# Shaping a minibinder for a Neisseria cytochrome

The target is a c-type cytochrome from Neisseria, possibly one domain of the full protein. Its site combines a helical patch with neighbouring loops.

Target sequence: MPLTAEEEAKVKAGPSKASNKEDQIKLGKAVYNANCMACHGAEGKGVEGAFPPLANSDYLKADPKRGIHAILKGLSGKITVNGKEYNSVMPAVALNDEDTANVLTYILNSFNNGGGQIHAADVAKERGK

Starting minibinder, 64 residues: SIVRFMRILLDLLEDADDPEDRRAIARQFRRYARAFRRRVREHGDDDGLDEYRELVEAFERAIQ

Computed backbone of the complex, before any changes:
Amino acid sequence: MPLTAEEEAKVKAGPSKASNKEDQIKLGKAVYNANCMACHGAEGKGVEGAFPPLANSDYLKADPKRGIHAILKGLSGKITVNGKEYNSVMPAVALNDEDTANVLTYILNSFNNGGGQIHAADVAKERGK
Amino acid sequence: SIVRFMRILLDLLEDADDPEDRRAIARQFRRYARAFRRRVREHGDDDGLDEYRELVEAFERAIQ
Repeated sequence: MPLTAEEEAKVKAGPSKASNKEDQIKLGKAVYNANCMACHGAEGKGVEGAFPPLANSDYLKADPKRGIHAILKGLSGKITVNGKEYNSVMPAVALNDEDTANVLTYILNSFNNGGGQIHAADVAKERGK
Repeated sequence: SIVRFMRILLDLLEDADDPEDRRAIARQFRRYARAFRRRVREHGDDDGLDEYRELVEAFERAIQ
């Protein structure tokens, strides 16, 4: 049975924009696995002395825009995460605004970080700075 | 230093059995290797170059 024109438009348009937090978490997990997990681990625990934890991260909880900046521009130099110092190098990760927002929303909701939502517009604003 | 992180990633790669995990680790190793080459190109800082070359050779053997 062929699709109606309305049904075809819905398929062509796809699901609603990933402004829904649940959808962002699902999409963000895929982005995380491809781009972040090798260094930060499946549970976001990082590697002691090398890659800071993303799980229960006081650094990210204090200002989630730090996550945006780390992805867009990379991160080098000394930071303190959960009372431990890291003198790390994280190269920028080439992600578009939507994937950046999705992966950060996933991180904020998946590693005991207390929740939150990053929108693609937030990422776009930081990229323009 | 960048080469320290390359060494950590190479160790992770050598311990990984799942092909998808290995590809993800290799992708990160290449990102750090690119960052090292960029530092040399843009700033002339070739500290760690001998170790960089050794790690790249070991990486190439590991992904075969």

All structures here are computed models, and the binding outcomes drawn from them are predictions, not measurements.

Initially, binder helix 1 meets the target loops around Phe51 and Val89, while helix 2 runs from the target's helical patch (Ala34 to Cys39) to its Pro91. Each trial mutates the current lead, the best binder so far.

## Where helices 1 and 2 meet the target

Problem 1. What does p.Phe5Leu + p.Gln28His do?

Solution. Predicted affinity falls. In the current lead, Phe5 rests against target Ala50, Phe51, Ser88 and Val89, while binder Gln28 hydrogen-bonds to the target's Asn35 backbone. The variant has no reliable placement, and neither mutation can be blamed alone.

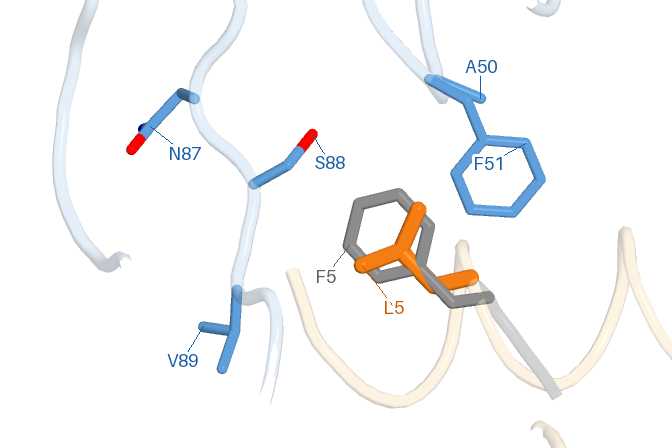
Mutation p.Phe5Leu near target Phe51 and Val89, with the old side chain gray, the new one orange and target residues blue. Here and below, any dashes link polar atoms that lie close in one sampled model; some don't hold up in repeat predictions, and the text doesn't count them.

Problem 2. How does p.Phe5Pro + p.Ala35Leu fare?

Solution. Predicted affinity is about unchanged, so the current lead stays. Of the phenylalanine's target partners, proline keeps only Phe51. Binder Leu35, on helix 2, now reaches target Val89, and binder Leu9 meets target Cys39, perhaps offsetting the loss.

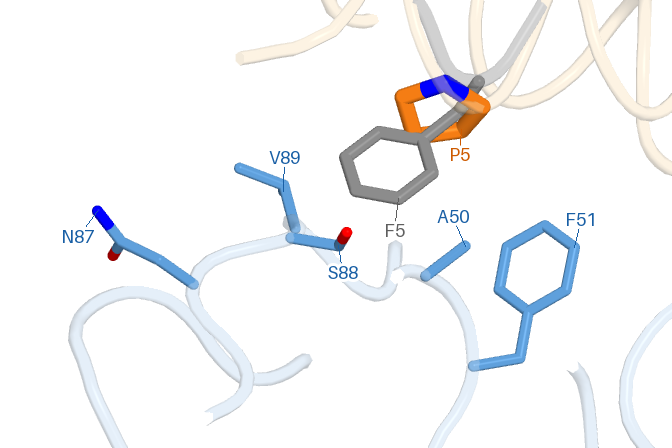
Mutation p.Phe5Pro beside target Ala50, Phe51 and Val89.

Problem 3. What follows from p.Tyr32His?

Solution. The variant is predicted to bind more weakly. On binder helix 2, Tyr32 lies against target Val89 and Pro91 and hydrogen-bonds to the Val89 backbone. The shorter, more polar histidine probably cannot do both jobs, though its position is uncertain.

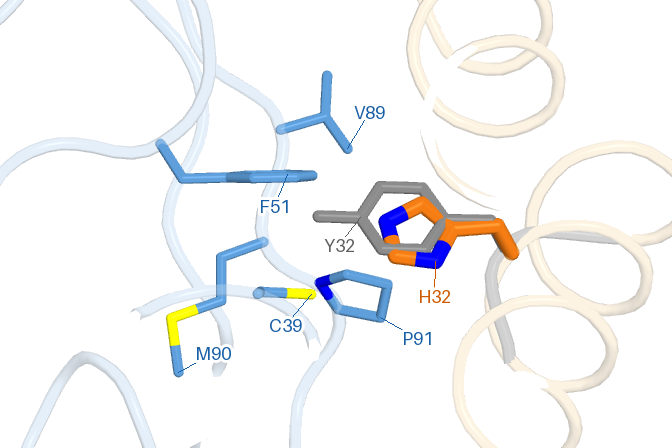
Mutation p.Tyr32His, laid onto the earlier pose, with target Val89 and Pro91.

Problem 4. What happens with p.Phe5Lys + p.Leu9Phe, both on helix 1?

Solution. The predicted effect is negative. A charge replaces the ring lying on the target loops, and a bulky ring replaces a leucine that grazes target Cys39 and Phe51. Either could disturb the fit, but no dependable complex emerges to show how.

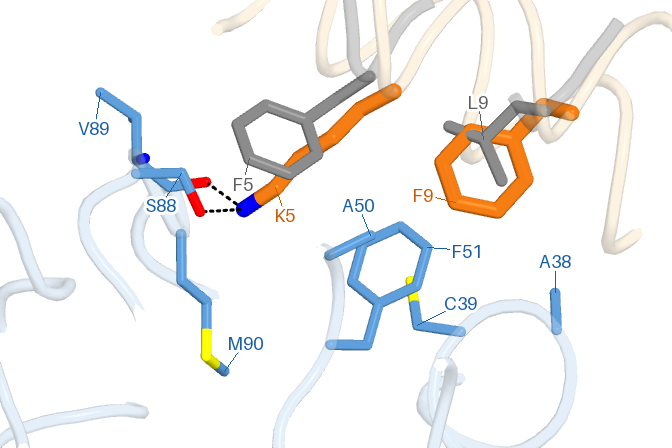
Mutations p.Phe5Lys + p.Leu9Phe among target Cys39, Phe51 and Val89.

Problem 5. How does p.Arg31Val compare with the current lead?

Solution. It is less likely to bind, by the model. Binder Arg31 extends from helix 2 to hydrogen-bond with target Asn35. Valine's short, nonpolar side chain cannot make that bond, which may explain why the variant finds no settled position.

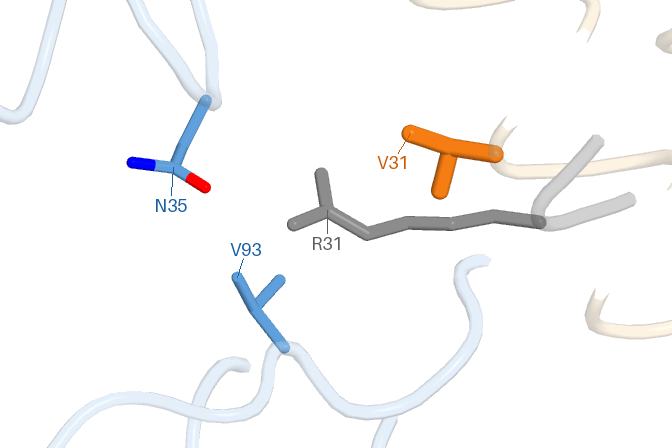
Mutation p.Arg31Val with target Asn35 and Val93.

Problem 6. What is the effect of p.Leu9Ala + p.Arg31Tyr?

Solution. A weaker binder is expected. Alanine trims a side chain at the edge of target Cys39 and Phe51, and a stiff ring replaces the flexible arginine bonded to target Asn35. Removing arginine plausibly matters again, but the new contacts are unresolved.

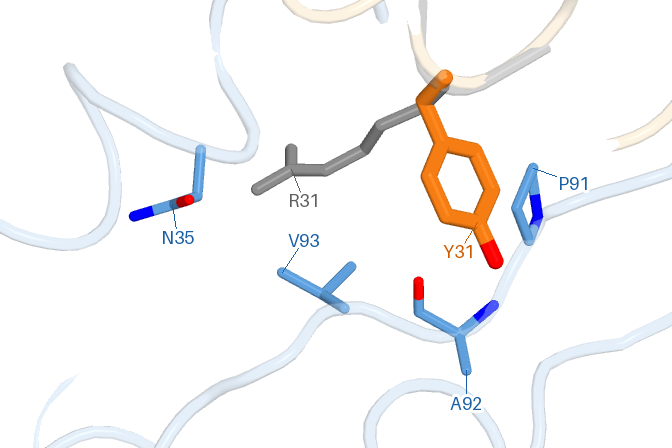
Mutation p.Arg31Tyr, overlaid on the earlier pose, near target Asn35 and Pro91.

Problem 7. Where does p.Arg4Val + p.Tyr32Ile leave the design?

Solution. Its predicted affinity falls. Binder Arg4 and Tyr32 bond to the backbones of target Gly49 and Val89, respectively. Neither new side chain can hydrogen-bond, a possible reason the variant cannot be placed with confidence.

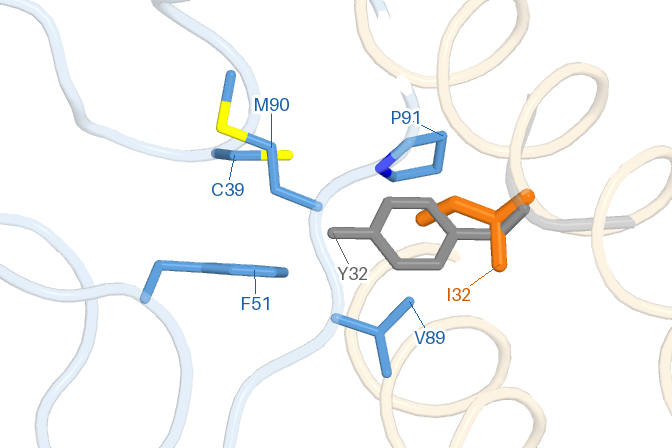
Mutation p.Tyr32Ile, set on the earlier pose, with target Val89 and Pro91.

## Along the target's loops

Problem 8. What comes of p.Phe5Gln + p.His43Ala?

Solution. The design is predicted to bind more tightly and becomes the current lead, carrying both mutations. Binder Gln5 still touches target Ala50 and Phe51, and adds hydrogen bonds to the target backbone at Ala50 and Val89. An amide, both donor and acceptor, suits exposed loop backbone. Binder position 43 makes no lasting contact before or after, though its contribution is not isolated.

Elsewhere, binder Ile2 and Ile8 gain target Val89 and Val47, respectively, and binder Arg31 bonds to the target's Pro91 backbone. The bonds to target Asn35 disappear, as does binder Tyr32's packing against target Val89.

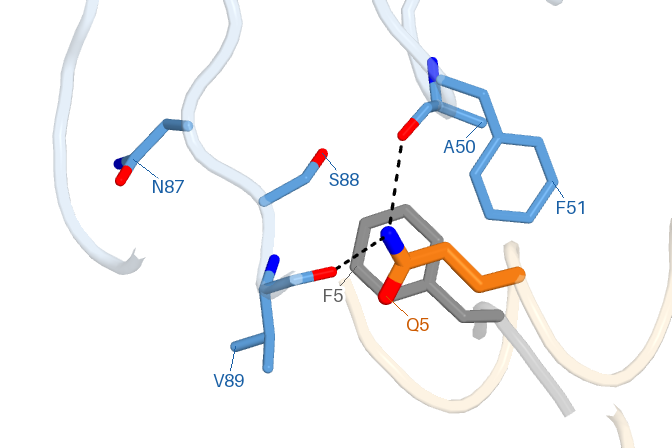
Mutation p.Phe5Gln beside target Ala50, Phe51 and Val89.

Problem 9. How does the design respond to p.Ile2Leu + p.Arg31Ala?

Solution. Predicted affinity drops. Binder Leu2 preserves the contact with target Val89. Binder Ala31 still touches target Pro91 but lacks arginine's bonds to the target backbone at Pro91 and Ala92. That loss may outweigh the gains, which include binder Gln28 bonding again to target Asn35.

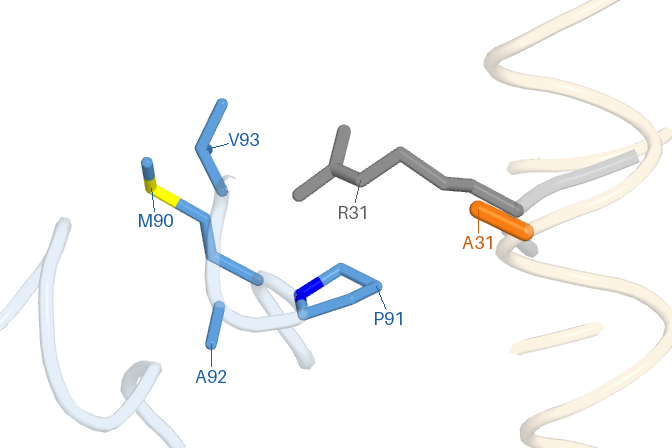
Mutation p.Arg31Ala next to target Pro91 and Ala92.

Problem 10. What does p.Arg31Phe + p.Tyr32His bring?

Solution. The predicted effect is strongly negative. The original pair bonds to the target backbone at Val89, Pro91 and Ala92 and covers that proline. Replacing both probably loosens the hold on this loop, and no credible arrangement results.

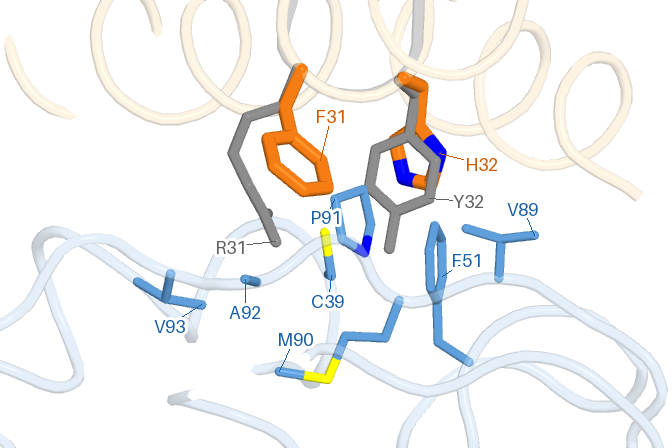
Mutations p.Arg31Phe + p.Tyr32His, laid onto the earlier pose, along target Val89 to Val93.

Problem 11. What about p.Ile8Tyr + p.Arg31Val?

Solution. This is expected to be a much weaker binder. Valine again removes arginine's hydrogen bonding, while tyrosine may crowd the spot where binder Ile8 meets target Val47 and Phe51. The modelled complex is too uncertain to confirm either idea.

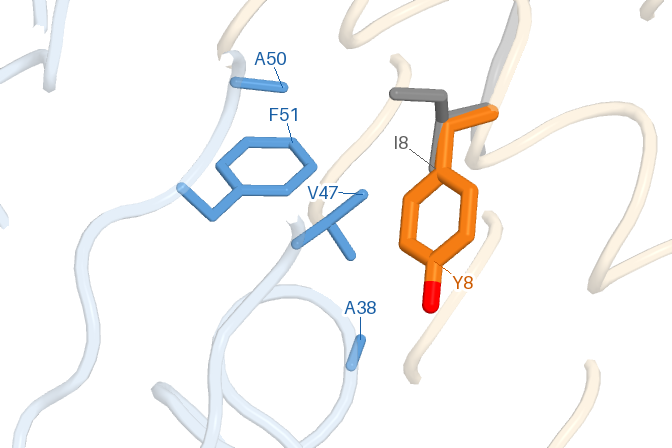
Mutation p.Ile8Tyr, overlaid on the earlier pose, near target Val47 and Phe51.

## Around target Val89 and Pro91

Problem 12. What results from p.Arg27Leu + p.Ala35Val, both on helix 2?

Solution. Predicted affinity rises, and both mutations join the current lead. Binder Leu27 gives up arginine's bond to the target's Ala34 backbone, while binder Val35 settles against target Pro91, which alanine only brushed. Bonds from binder Gln28 and Arg31 to target Asn35 return, along with binder Tyr32's packing against target Val89. Binder Ile8 leaves target Val47, and the bond to the target's Pro91 backbone goes. Helix 2 may sit better overall, but the credit cannot be divided.

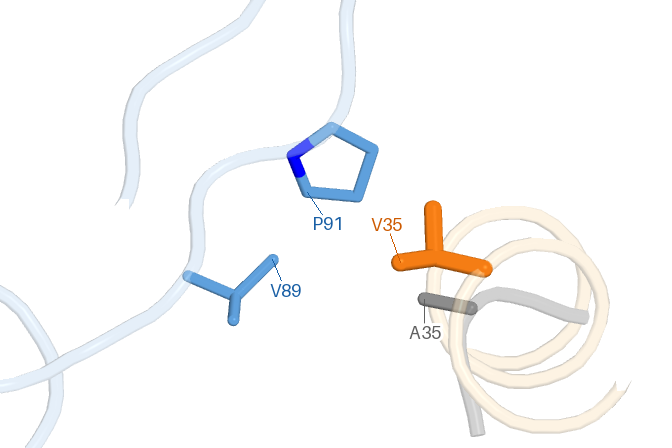
Mutation p.Ala35Val with target Val89 and Pro91.

Problem 13. How does p.Gln5Pro + p.Tyr32Phe perform?

Solution. It is predicted to bind more weakly. Phenylalanine keeps the ring contacts with target Phe51, Val89 and Pro91 but has no hydroxyl for the backbone bond. Proline touches only target Phe51, losing glutamine's bonds. Together they suggest that packing alone does not satisfy these loops.

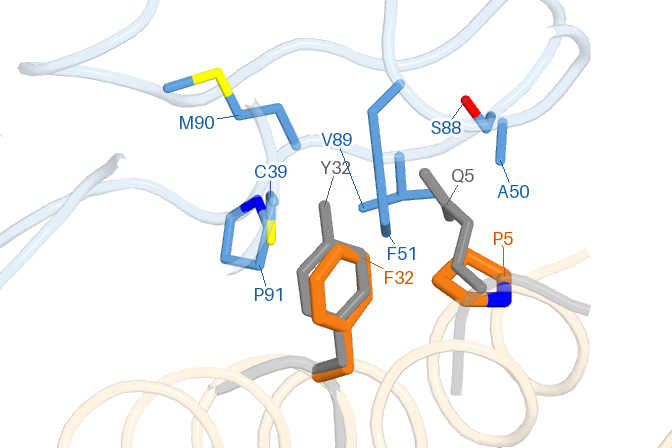
Mutations p.Gln5Pro + p.Tyr32Phe among target Ala50, Phe51, Val89 and Pro91.

Problem 14. What changes with p.Arg4Ser + p.Tyr32Trp?

Solution. Predicted affinity falls sharply. Binder Arg4 bonds to the target backbone at Glu48 and Gly49, probably beyond serine's reach. Tryptophan is bulkier than tyrosine and lacks the hydroxyl directed at target Val89. Where this variant sits is unclear.

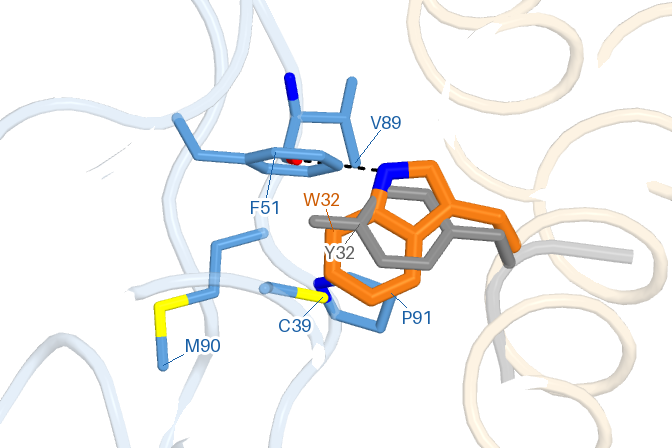
Mutation p.Tyr32Trp near target Phe51, Val89 and Pro91.

## Facing the target's helical patch

Problem 15. What does p.Gln28Asn do on helix 2?

Solution. The design is predicted to bind far more tightly and becomes the current lead. Asparagine, one methylene shorter, keeps the bond to the target's Asn35 backbone and the contact with its Cys39. Binder Leu9 now meets target Cys39, binder Ala24 meets target Ala34, and binder Arg31 adds a bond to the target's Asn35 backbone. The shorter amide may let the surfaces draw closer.

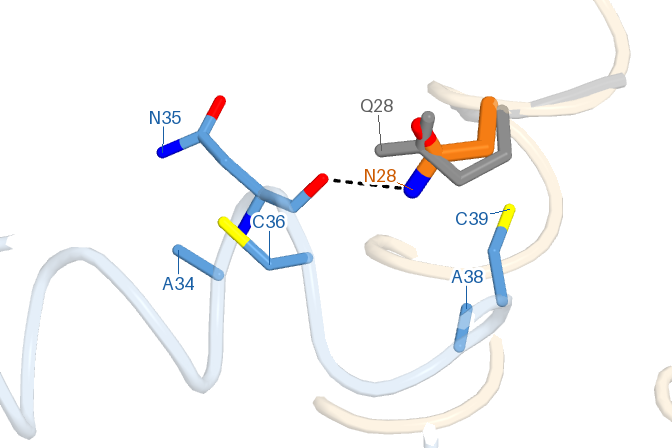
Mutation p.Gln28Asn beside target Asn35, Ala38 and Cys39.

Problem 16. How does p.Leu12Asn + p.Ile63Leu turn out?

Solution. By the model, it is less likely to bind. Binder position 12, on helix 1, only skims target Ala38 with either side chain, and binder position 63, on helix 3, has no persistent target partner. The contacts do not explain this result.

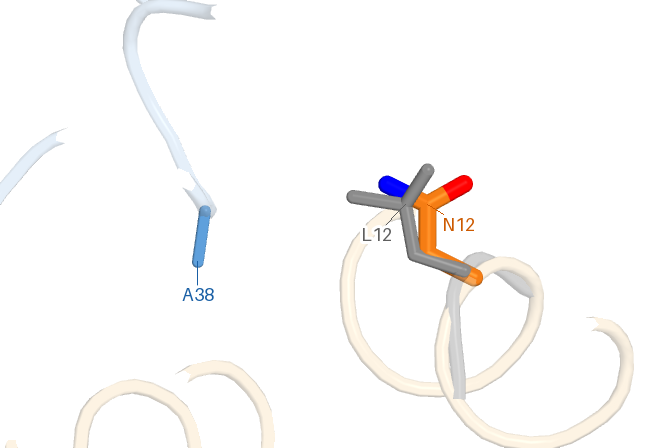
Mutation p.Leu12Asn with target Ala38.

Problem 17. What is the outcome of p.Ala24Glu?

Solution. A far weaker binder is expected. On helix 2, binder Ala24 nestles against target Ala34. A long, charged glutamate probably fits poorly in this close nonpolar contact, and the variant has no trustworthy placement.

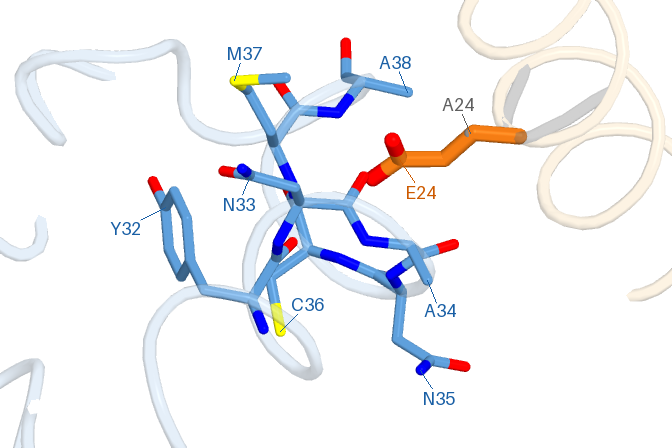
Mutation p.Ala24Glu, laid onto the earlier pose, near target Asn33, Ala34 and Met37.

## The whole interface

The best design comes from trial 15 and carries p.Phe5Gln + p.Arg27Leu + p.Gln28Asn + p.Ala35Val + p.His43Ala. Its interface is confidently modelled, and it is predicted to bind far more tightly than the start.

Final sequence: SIVRQMRILLDLLEDADDPEDRRAIALNFRRYARVFRRRVREAGDDDGLDEYRELVEAFERAIQ

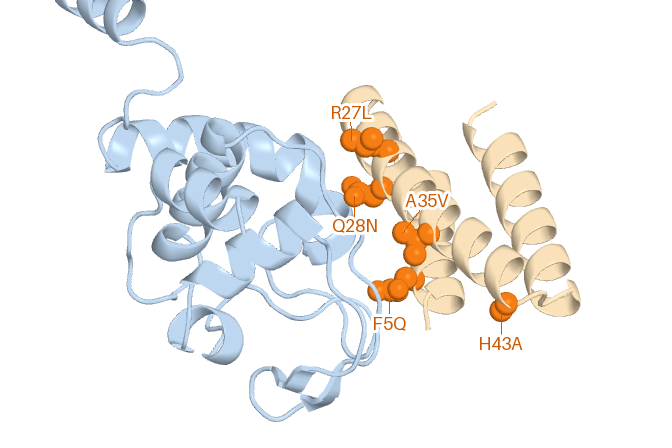
The final complex, with the target pale blue, the binder pale orange and side chains that differ from the start as orange spheres.

Against this target, the predictions favor side chains that hydrogen-bond to exposed backbone. Binder Gln5 bridges the target loops at Ala50 and Val89, and binder Tyr32 combines ring packing with a bond to target Val89. A short amide at binder position 28 and a long arginine at 31 engage target Asn35. Single mutations support the choices at 28, 31 and 32, whereas evidence for binder Gln5 and the loop-bonding Arg4 comes only from pairs.

Around these, the favored binder has nonpolar packing from Ile2, Ile8, Leu9, Ile25 and Val35, plus a small Ala24. The predictions argue against glutamate at 24, against replacing Arg31 or Tyr32, and against assuming that another ring can stand in for tyrosine.